Mutations in a minibinder against a bacterial RidA family protein

The target is a bacterial RidA family protein with the sequence: MKKTILTAPSAPAAIGPYAHGNAFEGLIFTSGQLPVDGETSKVVEGGITEQSQKSLENLVAVLEAGGGNVDTVLKTTCYLANISDFVAFNAVYAEVFKTDCPARSCFAVKDLPMGVLVEVEAIAHKA

The starting binder, of 75 residues, has the sequence: GLEEVLRDLEIERNAMKAIALLNGIDVKEVEKLAEKIKKEVEKRSKEGYSVKELKEIIIREFTRFIKENGVTRIP

The two are predicted to dock like this:
């Protein structure tokens, strides 16, 4: 069996050596989703709340491209530019993942691409 | 409404308890702060604060706690 390359219509084009995601044998793997508008290729305006909303929106789009959804996510990995942004990030995250939540790792990193405040990736199964 | 805000507070209270455990902070300190936040939210709701303004109180107070306690690990 061969993997299926996933592309979300609303996410920025993958210009580098990566895909938005891959699906294989009923599993979905996403790249880290940045808070970037796919039409403008720019980081959305606003702070952690607005960036968290956009990053998670892009994540959901890739999940749906693979035949999954928020209820089929098994694991999230969440990268923050500042650990003190966690509470605001978590408030947005909780609006997306309400029940039967995925396993989660969340931590601050030294730098994120384009100076963004948040990046989120996921592993999910097909619905 | 106030019910939505209190649900958000409960979500963040639980996350902050996990943060306390991960960082060696006494969970009772989180519970004290959560109760203080609840009282402030209830008071400001009676004063006509919007849902958005009330949620911002929760975020502000717990963010301050993270900064003041040198948190290095989050769930």
């Amino acid at each position: 069996m061969k993997k299926t390359i996933l592309t979300a219509p609303s996410a920025p084009a993958a210009i580098g050596p990566y895909a938005h995601g891959n699906a294989f044998e009923g599993l979905i793997f996403t790249s880290g989703q940045l808070p970037v508008d796919g039409e403008t290729s720019k980081v959305v305006e606003g702070g952690i709340t607005e960036q968290s909303q956009k990053s998670l929106e892009n994540l959901v789009a890739v999940l749906e491209a693979g035949g999954g959804n928020v209820d089929t996510v098994l694991k999230t990995t969440c990268y923050l530019a500042n650990i003190s942004d966690f509470v605001a990030f978590n408030a947005v995250y909780a609006e997306v993942f309400k029940t039967d939540c995925p396993a989660r790792s969340c931590f601050a990193v030294k730098d994120l691409p384009m100076g963004v405040l948040v990046e989120v990736e996921a592993i999910a199964h097909k619905a | 409404g106030l019910e939505e805000v209190l649900r958000d507070l409960e979500i963040e209270r639980n996350a902050m308890k996990a943060i306390a455990l991960l960082n060696g902070i006494d969970v009772k300190e989180v519970e004290k702060l959560a109760e203080k936040i609840k009282k402030e939210v209830e008071k400001r709701s009676k004063e006509g604060y919007s849902v958005k303004e009330l949620k911002e109180i929760i975020i502000r107070e717990f963010t301050r706690f993270i900064k003041e306690n040198g948190v290095t690990r989050i769930p």

No experiment stands behind the structures or binding outcomes described here; all are computed predictions.

The first variant carries E12Q in binder helix 1, where the glutamate rests against target V87 and hydrogen-bonds to target N90 and the backbone of A91. Calculations indicate that E12Q favors complex formation. The glutamine keeps the contacts with V87 and N90, but its backbone partner is now V87. A likely reason is that an amide can donate a hydrogen bond to a backbone carbonyl, which a carboxylate cannot. This variant becomes the parent, on which further mutations are made.

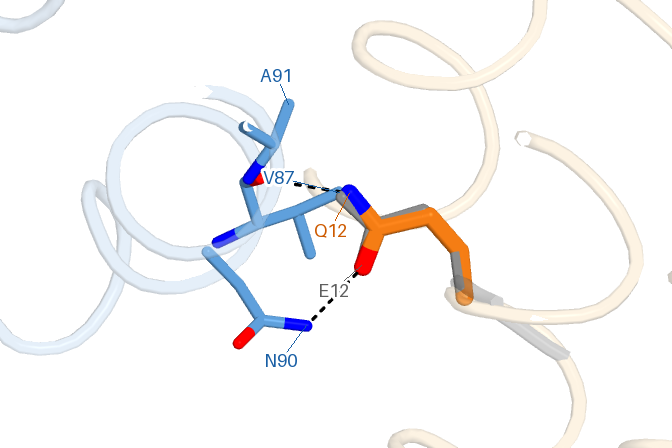
E12Q is shown with target V87, N90 and A91, with the old side chain gray, the new one orange and target residues blue. The close-ups each come from a single predicted structure, whose polar contacts are dashed; a bond that most other predictions lack is treated as absent in the text.

The next variant combines I11W, Q12Y and T72W. In the parent, I11 touches target A94, Q12 bonds to target V87 and N90, and loop residue T72 grazes target I83. Predicted affinity comes out far behind the parent's, and no reliable bound structure emerges. Large rings may crowd the helix contact, but no single mutation can be blamed. The parent is retained.

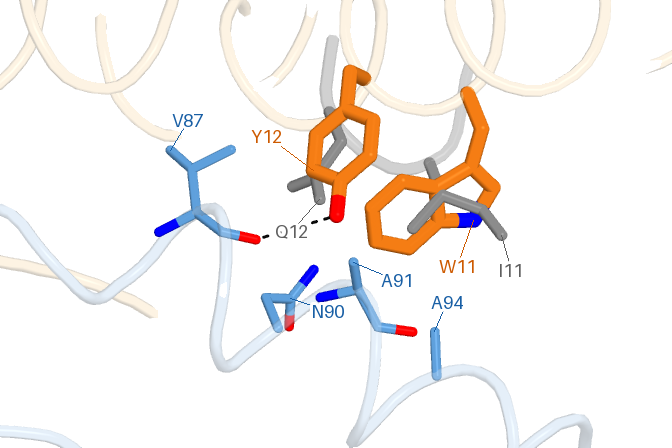
Q12Y and I11W are shown with target V87, N90, A91 and A94.

K67Y replaces a helix 3 lysine that lies against target S84. The mutation is predicted to make binding weaker and is set aside. The tyrosine cannot be placed with confidence, so it is only a conjecture that a rigid ring suits this small polar neighbor less than a flexible chain does.

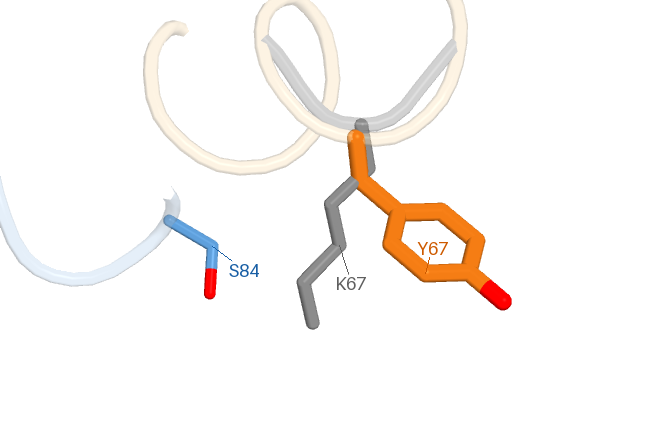
K67Y is shown with target S84.

I11K puts lysine in place of the isoleucine touching target A94. By calculation, it strongly disfavors complex formation, and I11 stays. The bound arrangement is uncertain, but the alanine's methyl group plausibly needs a nonpolar partner and offers a charged group nothing in exchange for lost water.

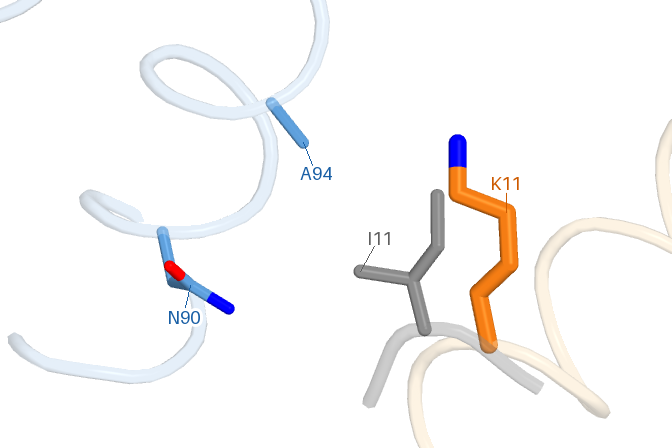
I11K is shown with target N90 and A94.

Q12L, V71M and P75L are made together. Binder Q12 bonds to target V87 and N90, V71 brushes target I83, and P75 lies on target F86 while its backbone bonds to target R104. Modelled affinity falls far behind the parent's, with no dependable binding geometry, and the variant is dropped. Losing the amide at 12 or the proline's restraint on the loop could each be costly, but their effects are not separated.

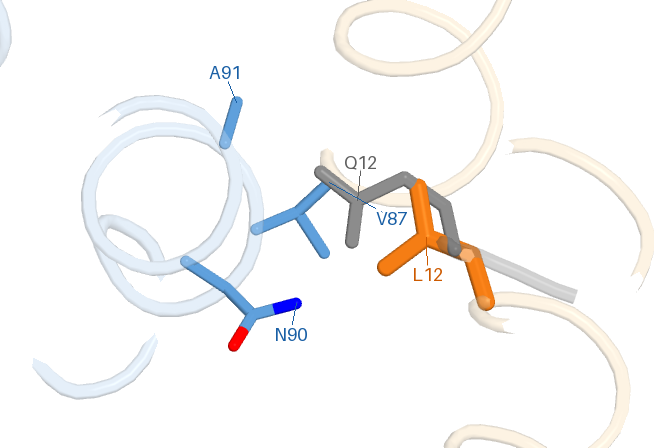
Q12L is shown with target V87, N90 and A91.

I74M alters the loop residue that nestles among target I83, F86, C106 and F107. It makes predicted binding much weaker and is not kept. No trustworthy complex is obtained. Since methionine is also nonpolar, the result suggests that this patch selects for shape as well as hydrophobicity.

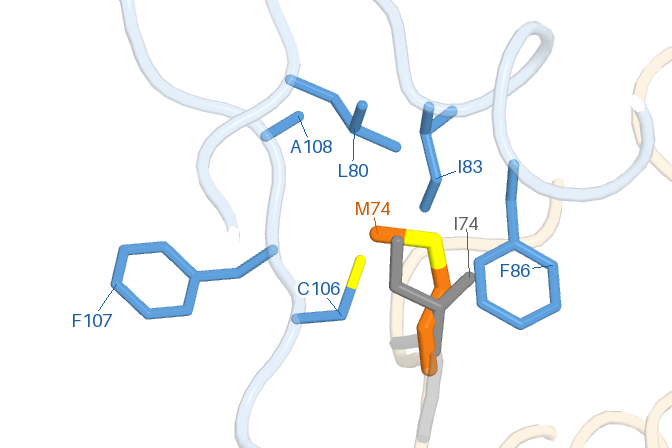
I74M is shown with target L80, I83, F86, C106, F107 and A108.

A18Q changes a helix 1 alanine that has no persistent contact with the target. The calculations indicate that it favors association. The glutamine makes no lasting contact either, so the interface does not explain the gain. A18Q joins E12Q in the parent.

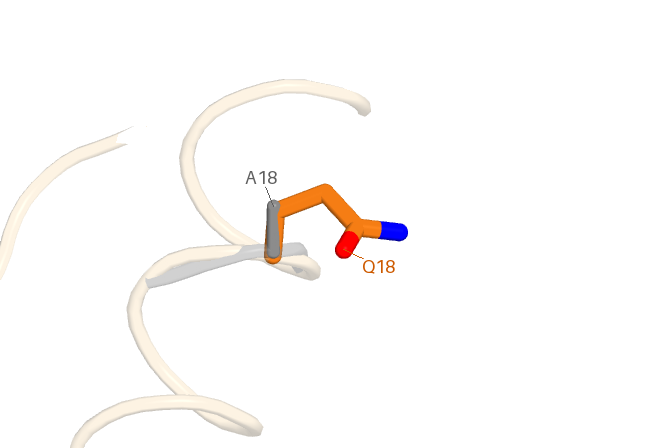
A18Q is shown, with no target residue near enough to draw.

I11M returns to the isoleucine beside target A94. Computed affinity comes out about even with the parent's, and I11 is retained. Methionine touches A94 just as isoleucine does. Together with the lysine result, this suggests that the position needs nonpolar character but allows some latitude in shape.

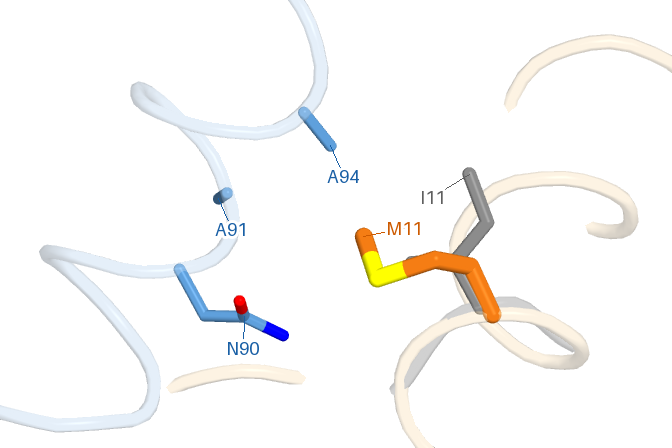
I11M is shown with target N90, A91 and A94.

Another variant combines K67N, R73F and I74F. In the parent, K67 meets target S84, R73 only skims target I83, and I74 occupies the patch around target F86. The set is predicted to weaken binding greatly and is discarded. Its placement on the target is unresolved. A ring at 74 may fit poorly, although the other mutations could contribute.

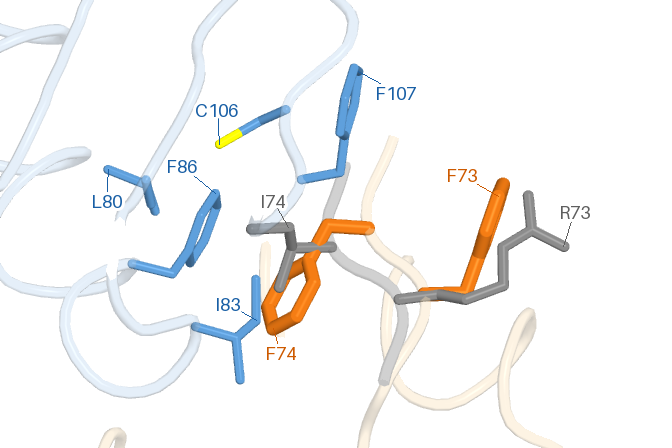
I74F and R73F are shown with target L80, I83, F86, C106 and F107.

I19V shortens a helix 1 side chain that leans on target F86. In the calculations it favors complex formation, and it enters the parent. Valine still reaches F86, while a close approach between the like charges of binder D8 and target E95 disappears. The smaller residue may let the helix settle in a way that eases this repulsion.

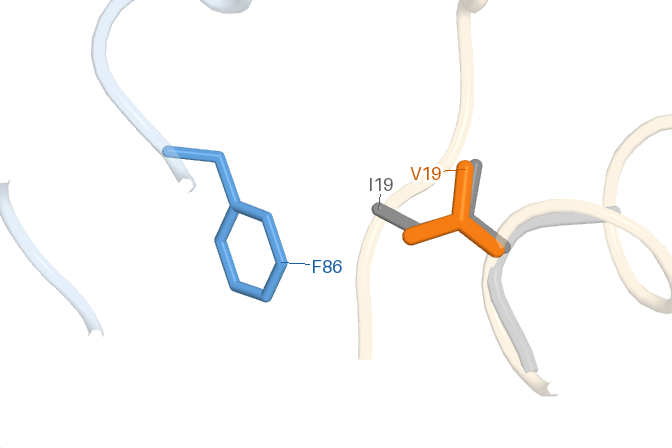
I19V is shown with target F86.

A15T, G70K and I74L come next. Binder A15 touches target F86, G70 has no stable partner, and I74 contacts target I83, F86, C106 and F107. Predicted affinity comes out ahead of the parent's, and all three are carried forward. T15 keeps the F86 contact and adds a hydrogen bond to target N90, while K70 finds no regular partner. L74 retains I83, F86 and C106 but gives up F107, and binder I66 loses touch with target S84. The added hydrogen bond is a plausible source of the gain, though no variant isolates it.

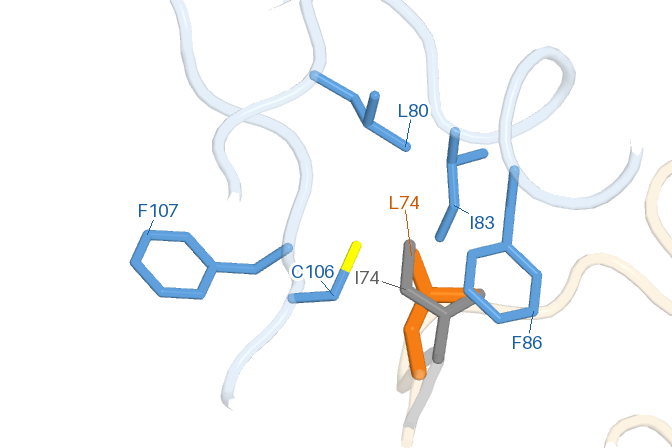
I74L is shown with target L80, I83, F86, C106 and F107.

D8S and N14K in helix 1 are combined with K28N in helix 2, all at positions without sustained target contact. They make predicted binding essentially no different, and the parent stands. The new residues do not engage the target either, which is consistent with the lack of change.

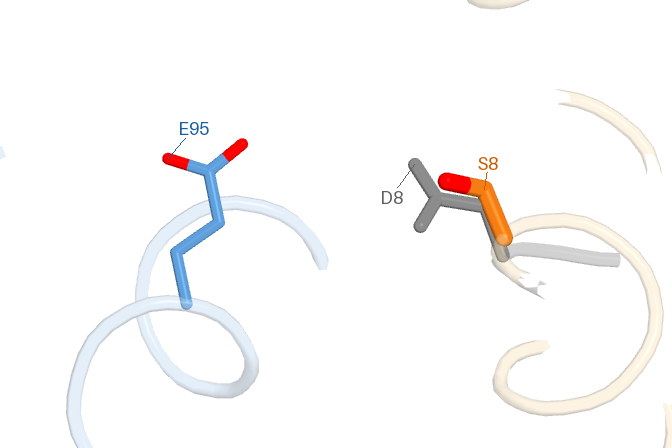
D8S is shown with target E95.

D8S is then combined with L21R in helix 1 and E29D in helix 2, again replacing residues with no steady hold on the target. Calculations indicate that this set favors complex formation, and it becomes the parent. None of the new side chains forms a lasting contact, which leaves the gain unexplained. Because D8S also appears in the preceding neutral variant, it cannot simply be given the credit.

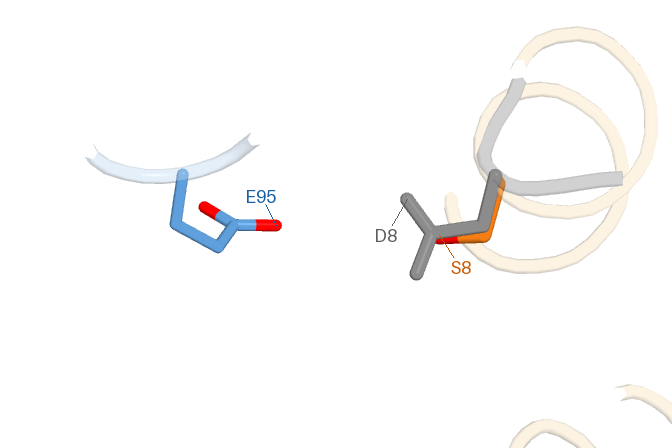
D8S is shown in this variant with target E95.

T63L replaces a helix 3 threonine that sits against target S84. Expected affinity comes out far behind the parent's, so T63 stays. Leucine still touches S84, but binder I59 loses its contact with target V87. The larger side chain may push this part of helix 3 away from the target.

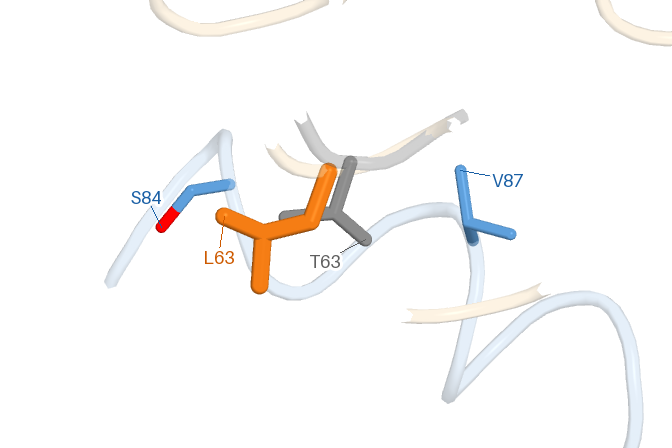
T63L is shown with target S84 and V87.

L74F changes the loop leucine that contacts target I83, F86 and C106. It makes modelled binding much weaker and is rejected. The ring reaches I83 and F86 but not C106. Binder M16 gains contact with target F86, whereas binder V19 and P75 lose it, and binder K67 parts from target S84. The ring appears too bulky to fit without disturbing the wider interface.

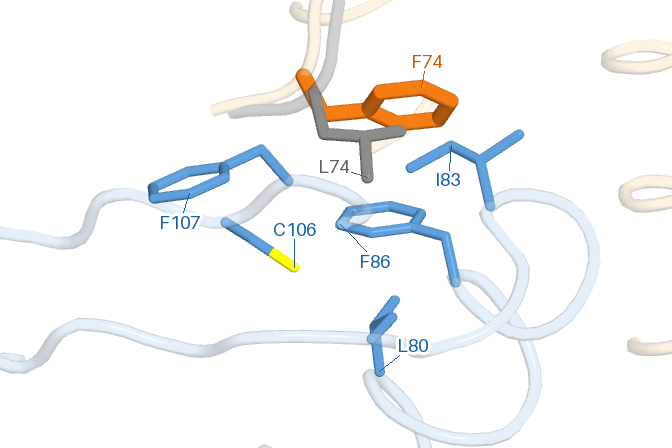
L74F is shown with target L80, I83, F86, C106 and F107.

Q12I replaces the glutamine that hydrogen-bonds to target N90 and the V87 backbone. The calculations show it strongly disfavoring complex formation, and Q12 is kept. Isoleucine lies against V87 without those bonds, and binder I66 gains contact with target I83 and S84. The added packing apparently cannot make up for the lost polar interactions.

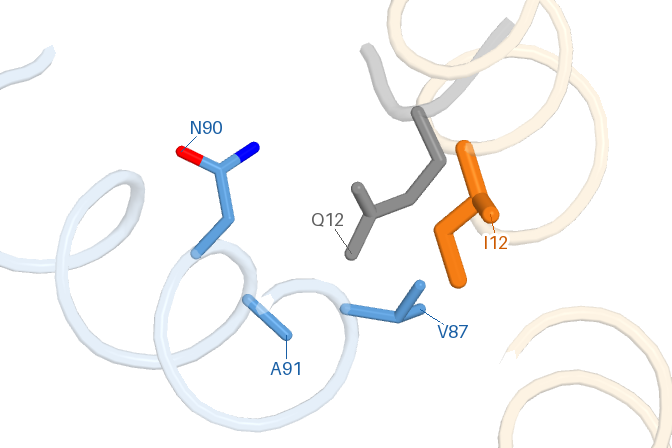
Q12I is shown with target V87, N90 and A91.

The best design overall carries D8S, E12Q, A15T, A18Q, I19V, L21R, E29D, G70K and I74L. It is predicted to bind far better than the starting binder, and its interface is modelled with confidence. Its sequence is: GLEEVLRSLEIQRNTMKQVARLNGIDVKDVEKLAEKIKKEVEKRSKEGYSVKELKEIIIREFTRFIKENKVTRLP

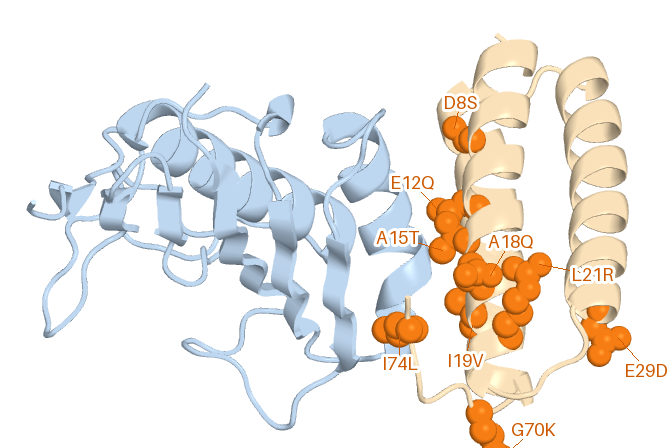
The whole final complex is shown with the target pale blue, the binder pale orange and side chains that differ from the start as orange spheres.

The predictions favor a binder that covers the nonpolar surface around target F86 and V87 and offers hydrogen bonds to nearby N90. On binder helix 1, they prefer glutamine at 12 to glutamate and, by a wide margin, to isoleucine. Position 11 calls for a nonpolar chain such as isoleucine or methionine against target A94. Small residues suit the positions facing target F86: valine at 19 and threonine at 15, the latter also bonding to N90 but tested only in combination.

On binder helix 3, I59, F62 and I66 cover target V87, although they are never varied, and T63 and K67 meet target S84. In the loop, the favored residue at 74 is branched and aliphatic, leucine or isoleucine, set against target I83, F86 and C106. Beside it, binder P75 touches target F86 and bonds through its backbone to target R104. The predictions argue against lysine at 11, loss of hydrogen bonding at 12, leucine at 63, tyrosine at 67, and methionine or phenylalanine at 74.